Side-chain replacements in a minibinder against a nuclear transport factor 2 family protein

The binder covered a largely hydrophobic patch of the target's strands, an acidic helix edge, a glycine-rich loop and a second loop bearing leucine, valine and aspartate. The target was a nuclear transport factor 2 family protein from Mycobacteriaceae. All structures and binding effects were computed rather than measured, and may be mistaken.

Target sequence: MSTQKDVVRRYTDGFRTGDLAAIVSCLAPDVVWALHGEKTLVGRDAFAAEADTGGGPAPDLHLDRLIEEGDTVAVVGHGSVALVDGPVDFVYSEVFTFTDGLVSRLDTFHVWRSVSRSSRPTCRVGRRTTR

Starting binder, 89 residues: MEVREYYFPLTRGGYWYALGMAVRRSGNPELAEIFDQVRDAVLSREGEERLEYLERLIERVLDLPMSRRERRIARFLLRIVRRARRRRR

Backbone model:
Amino acid sequence: MSTQKDVVRRYTDGFRTGDLAAIVSCLAPDVVWALHGEKTLVGRDAFAAEADTGGGPAPDLHLDRLIEEGDTVAVVGHGSVALVDGPVDFVYSEVFTFTDGLVSRLDTFHVWRSVSRSSRPTCRVGRRTTR
Amino acid sequence: MEVREYYFPLTRGGYWYALGMAVRRSGNPELAEIFDQVRDAVLSREGEERLEYLERLIERVLDLPMSRRERRIARFLLRIVRRARRRRR
């Protein structure tokens, strides 16, 4: 059994339970978190601050595939988080790079599947419907 | 379209951004202002008096006429405020 894949599972469980200590236990002290399209964070403290929503409900997360090569584990996953109009679904991929058994770099890529369950895209340019 | 801001919803930044977009889609500026105050109070960790004020404010707002969606938003924000108050005790 892969020890690095088990670290990824423990890390993911930390988000499910809101257990920041469990999440941080997976990280190298100088970890780099690249949230592609948004920002890059360095260090456990910055990581933990960004990982804590401060009041959001627990997400529903699923690890669909874990692919390991050398010191790297790539994840394809999906999940949902509760918002005012119900769950908002997303898919994501993350690439965990390990140094000495700890995550030293995390590259996160995500795509929203839906922002609102009441909305459906049309084939029109600039999907914007007004009444 | 509100969905083209690509923030990860599991993070502090991404979650509050997505929630804010959902609130603003209601078209109710008073709820949007309440959302901003709730976000600031929760994330500042200095907001116990503000959280207590916001809880009471939202409870009063829920006594007013509003659409079903507006009421759902107000109740959602009230749950967030109450959860935040419990976490600080």

The binder laid its N-terminal loop along the target's strands, while its first and fourth helices met the target's loops. Each design was made from the parent, the best design up to that point.

Introducing Ala22 to Leu in the first helix and Arg87 to Met in the fourth was predicted to lower binding. Leu22 reached target Leu83, but Met87 gave up a salt bridge to target Asp52 and a hydrogen bond to the Gly54 backbone. Those losses may have dominated, although binder Arg45 picked up Asp52. The parent was kept.

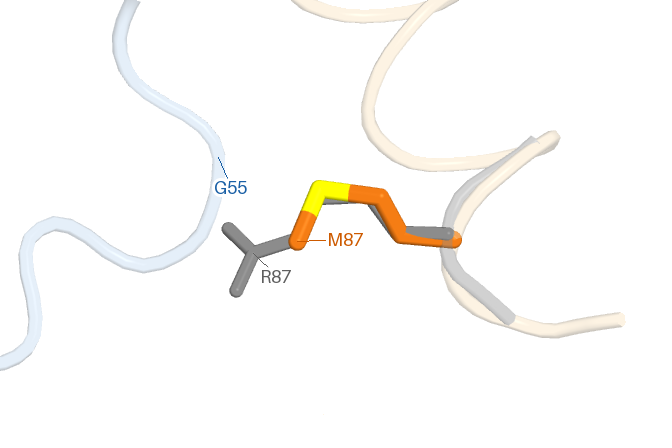
Arg87 to Met near target Gly55, with the old binder laid onto the new pose, the old side chain gray, the new one orange and the target blue. Throughout, dashed lines are the polar contacts of just the one model drawn; the text follows the consensus of the predictions, so the two can differ.

In the variant with Phe8 to Gly in the N-terminal loop and Arg69 to Ile in the fourth helix, predicted binding was far weaker than in the parent. Phe8 had rested against target Leu35, Phe90, Tyr92, Thr108 and His110, and Arg69 had paired with target Asp85. Glycine may have left the loop poorly anchored, but the binder could not be placed reliably, so the cause stayed uncertain. Both replacements were dropped.

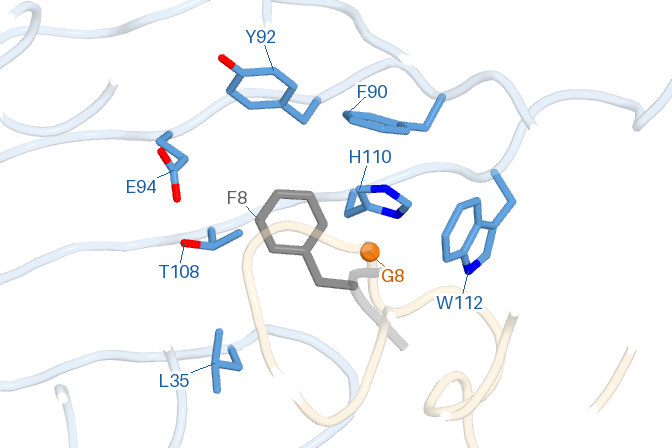
Phe8 to Gly among target Leu35, Phe90, Tyr92, Thr108 and His110.

The Arg72 to Tyr variant was predicted to bind about as well as the parent, which stayed. This fourth-helix position still touched target Val84 but lost its hydrogen bond there, and the salt bridges from binder positions 69 and 72 to target Asp85 disappeared. Those charge pairs seemed dispensable, perhaps offset by binder Val23 reaching Val84.

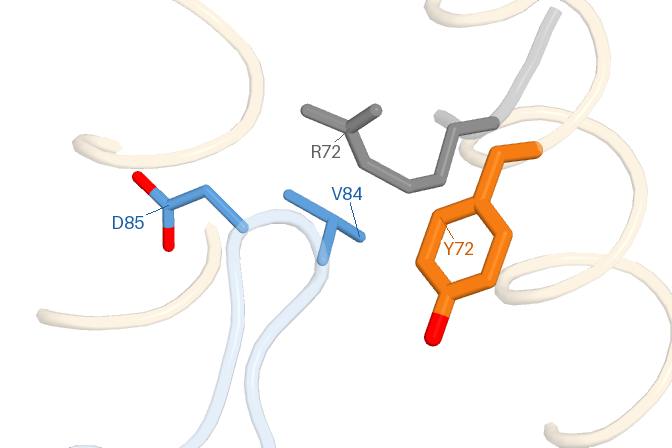
Arg72 to Tyr beside target Val84 and Asp85.

Per the model, binding after Val3 to Trp moved neither up nor down. Neither side chain made a lasting target contact from this spot near the N-terminus, so the larger ring apparently had nothing to cover. Valine remained.

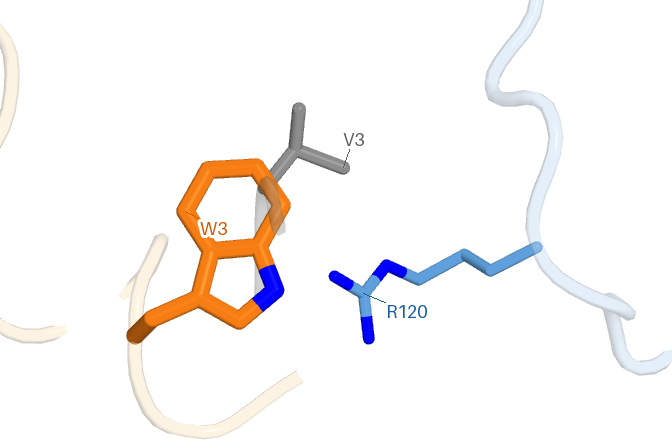
Val3 to Trp near target Arg120, with the old binder overlaid on the new pose.

For the binder carrying Leu10 to Tyr, the predicted association was favored over the parent. Leucine at this loop position had contacted target Phe15, Pro59, Leu61 and Phe90. Tyrosine kept all but Leu61, and its ring plausibly suited the aromatic and proline rings around it. Neighboring contacts also changed, including a new salt bridge from binder Arg4 to target Glu38. This design became the parent.

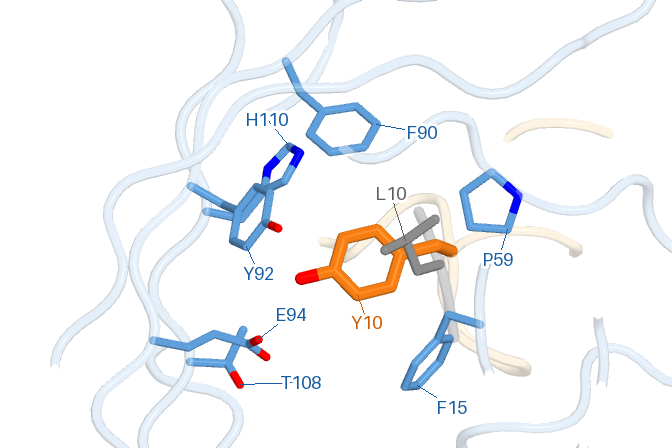
Leu10 to Tyr among target Phe15, Pro59, Phe90 and Tyr92.

Introducing Phe8 to Pro and Tyr15 to Phe was predicted to raise binding. Pro8 covered less of the target, retaining Leu35 and His110, but may have stiffened the loop, where binder Glu5 gained a backbone hydrogen bond with target Trp112. In the first helix, Phe15 lost the hydrogen bond to target Ala82 yet stayed against Thr53, Gly56, Pro57 and Leu83. Their effects could not be separated, and both were carried forward.

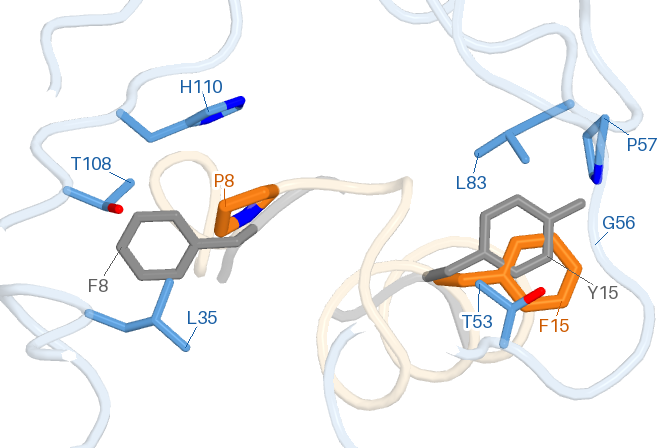
Tyr15 to Phe and Phe8 to Pro with target Leu35, Thr53, Pro57, Leu83 and His110.

In the variant with Ala22 to Met and Ala84 to Leu, modelled binding was about as strong as in the parent. Both alanines, in the first and fourth helices, had only grazed the target. Met22 now met target Leu83 and Leu84 met target Gly54, while binder Tyr6 and Arg87 lost packing. Gains and losses may have cancelled, and neither replacement was kept.

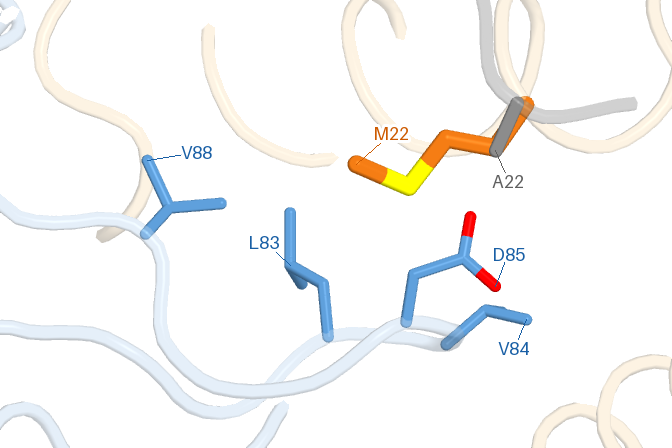
Ala22 to Met beside target Leu83, Val84, Asp85 and Val88.

The variant combining Phe76 to Tyr, Ala22 to Glu, Gly13 to Asp and Pro8 to Leu was expected to bind more avidly than the parent. Tyr76, in the fourth helix, preserved packing with target Pro57, Leu83 and Val84 and added a hydrogen bond to the Ala82 backbone. Glu22 reached beyond alanine to hydrogen-bond with the backbone of target Val84 and Asp85. Asp13, early in the first helix, kept a backbone hydrogen bond to target Glu50 and gained a salt bridge with Lys39. Leu8 traded target Leu35 for Thr108 while retaining His110. The added polar bonds may have outweighed placing both new acids near target carboxylates, though no single replacement could be credited. All four entered the new parent.

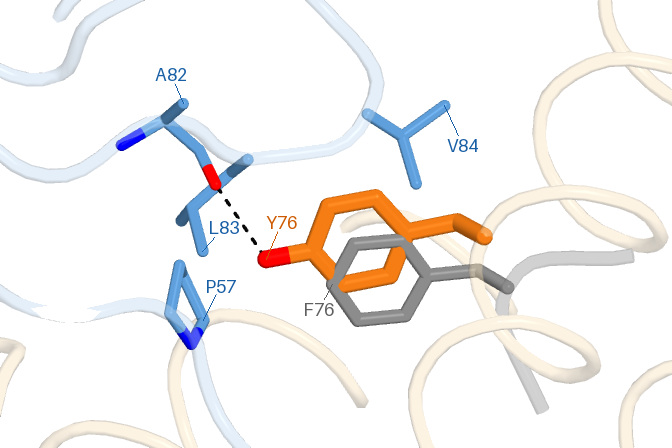
Phe76 to Tyr beside target Pro57, Ala82, Leu83 and Val84.

Per the model, binding after Phe15 to Asn and Tyr76 to Phe moved sharply downward. Asn15 hydrogen-bonded to the target Pro57 backbone but abandoned the ring's contacts with Thr53, Gly56 and Leu83. Phe76 lost the hydrogen bond to target Ala82, and the binder shifted. Since earlier parents had carried Phe76, the missing ring at position 15 seemed the likelier cause. The parent stood.

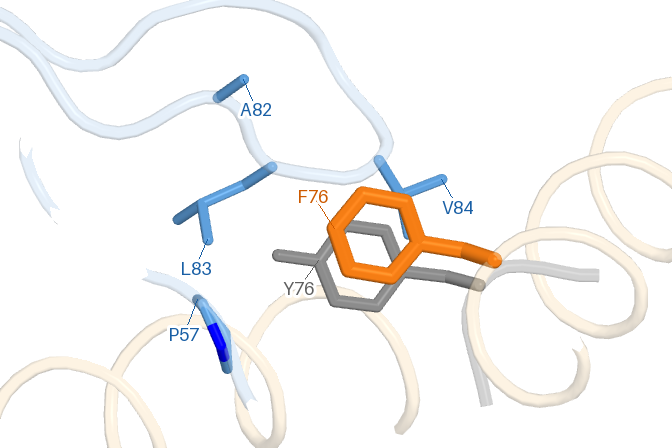
Tyr76 to Phe beside target Pro57, Ala82, Leu83 and Val84.

For the binder carrying Arg68 to Glu, the computed association was on par with the parent. Neither residue engaged the target from this fourth-helix position, which probably explained why reversing the charge mattered little. Arginine was retained.

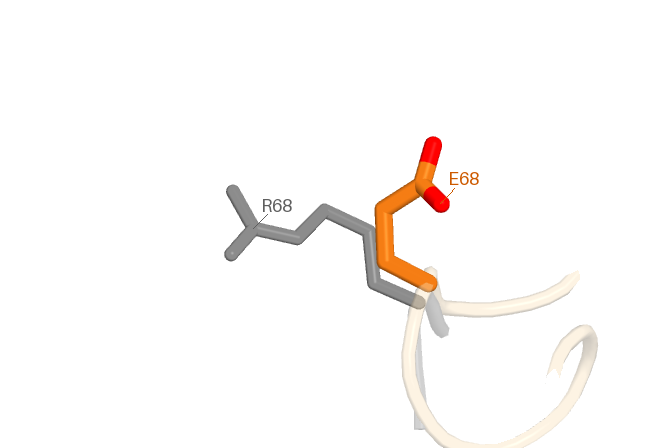
Arg68 to Glu, with no target residue close enough to draw.

Introducing Arg12 to Trp, Ala18 to Asn, Arg72 to Tyr and Arg87 to Asp was predicted to lower binding greatly. In the first helix, Trp12 kept a backbone hydrogen bond with target Glu50 but lost the salt bridge, and Asn18 lost a faint contact with target Leu83. Tyr72 exchanged its bonds to target Val84 and Asp85 for one to Ala82. Asp87 let go of target Asp52 and Gly54, and the pose moved. Tyr72 alone had been tolerated earlier, so poorer charge matching along the acidic edge was a plausible cause. None was kept.

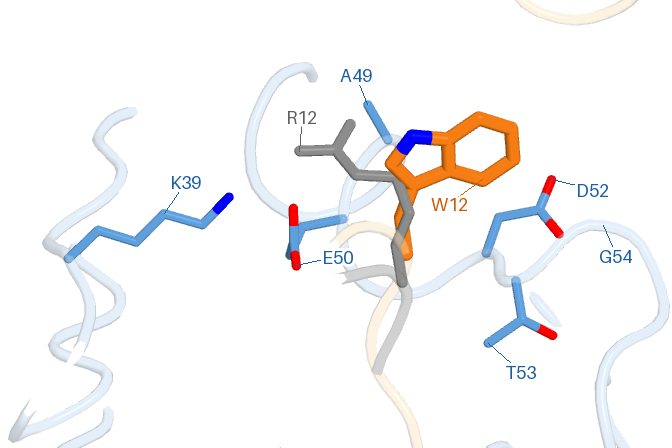
Arg12 to Trp near target Lys39, Ala49, Glu50, Asp52 and Thr53.

In the Ile73 to Val variant, predicted binding was about as strong as in the parent. The shorter fourth-helix side chain still touched target Val84, suggesting that the extra methyl group added little. Isoleucine stayed.

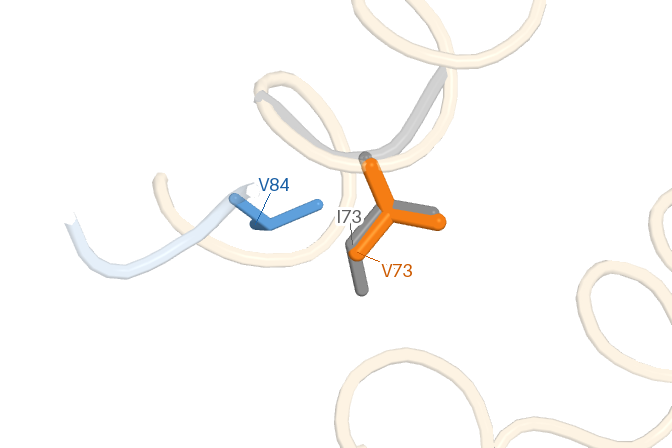
Ile73 to Val beside target Val84.

The Tyr7 to His variant was expected to bind about as well as the parent, and was not adopted. Either ring lay against target Glu38, and the loop backbone kept its hydrogen bond to target His110 while adding one to Trp112. Binder Glu22 lost its bond to target Asp85. Position 7 appeared to work largely through its backbone.

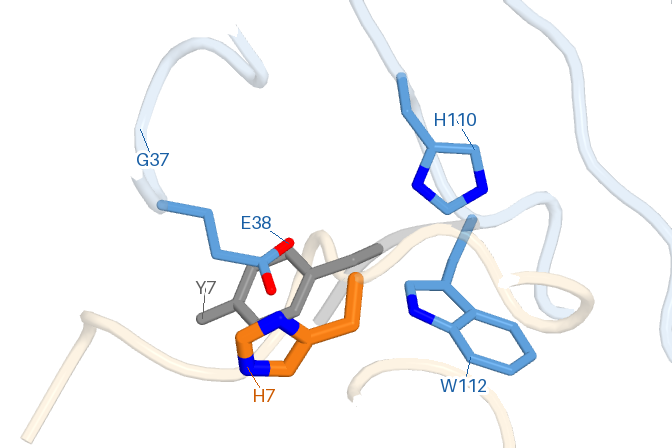
Tyr7 to His near target Gly37, Glu38, His110 and Trp112.

Per the model, binding after Glu5 to Gly and Ile73 to Val stayed about level. Glu5 had no lasting contact in this parent, whereas Gly5 made a backbone hydrogen bond to target His110. Val73 again preserved contact with target Val84. The extra loop bonding brought no evident benefit, and the parent was unchanged.

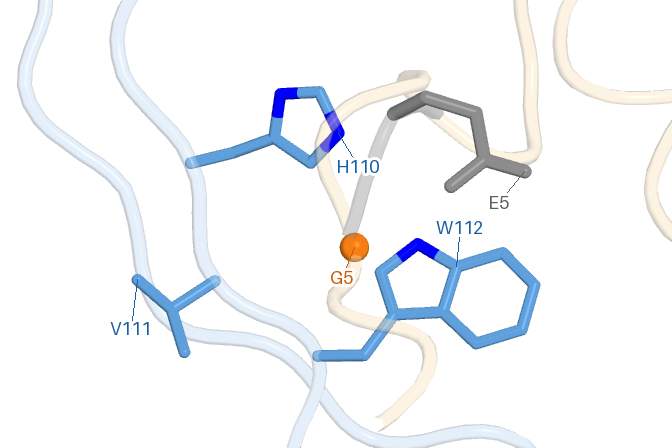
Glu5 to Gly near target His110, Val111 and Trp112, with the old binder overlaid on the new pose.

For the binder carrying Tyr10 to Glu, Arg12 to Lys, Arg45 to Val and Ile80 to Glu, the predicted association was strongly disfavored relative to the parent. The binder shifted, and Glu10 left the tyrosine's hydrophobic site, merely brushing target Arg124. Lys12 lost the arginine's hold on target Glu50, loop residue Val45 lost a marginal contact with target Asp52, and Glu80 in the fourth helix lost target Gly55. The cost of burying a charge at position 10 was a reasonable explanation, though it was not isolated. The design was set aside.

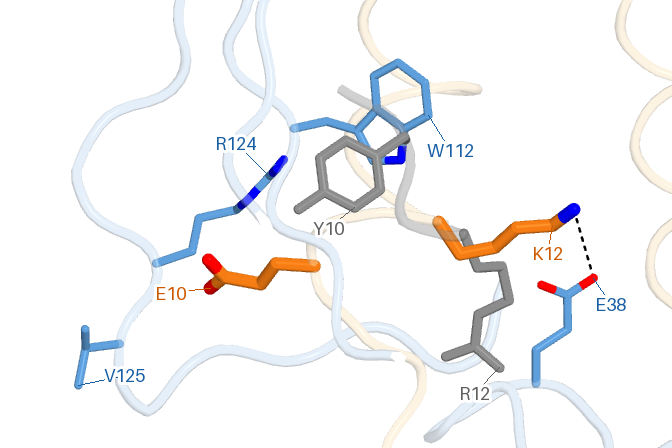
Tyr10 to Glu and Arg12 to Lys with target Glu38, Trp112, Arg124 and Val125, the old binder overlaid on the new pose.

Introducing Tyr6 to Arg and Arg87 to Lys was predicted to leave binding intact. Loop position 6 only skimmed target His110 with either residue. Lys87 lost the contacts with target Gly54 but preserved the Asp52 salt bridge, suggesting that positive charge was the useful feature here. The parent was retained.

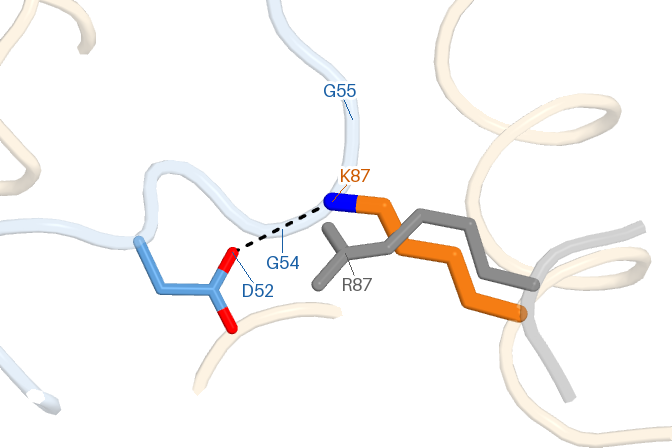
Arg87 to Lys beside target Asp52, Gly54 and Gly55.

The best design overall carried Phe8 to Leu, Leu10 to Tyr, Gly13 to Asp, Tyr15 to Phe, Ala22 to Glu and Phe76 to Tyr. It was predicted to bind far better than the starting binder, with a confidently modelled interface.

Final sequence: MEVREYYLPYTRDGFWYALGMEVRRSGNPELAEIFDQVRDAVLSREGEERLEYLERLIERVLDLPMSRRERRIARYLLRIVRRARRRRR

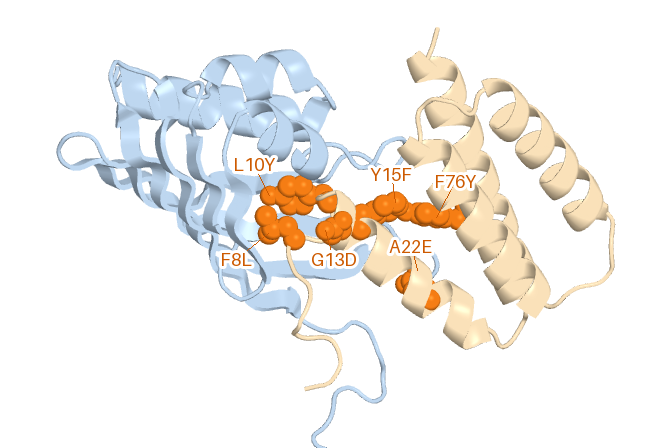
The whole final complex, with the target pale blue, the binder pale orange and side chains that differ from the start as orange spheres.

The predictions favored a binder with tyrosine at position 10 against target Phe15, Pro59 and Phe90, the only gain traced to a single replacement. They also favored an aromatic ring at 15 against target Pro57 and Leu83, a nonpolar side chain at 8 against target His110, arginine at 12 by target Glu50, and a positive charge at 87 by target Asp52. Tyr76 and Glu22, bonding to the target's backbone from Ala82 to Asp85, and Asp13, pairing with target Lys39, were favored as part of a group. Changes at binder positions 3, 7, 68, 72 and 73 made little predicted difference. The choices to avoid, each seen only alongside other replacements, were glycine at 8, an acid at 10, a small polar residue at 15, and loss of the salt bridges from 12 and 87 to the target's acidic edge.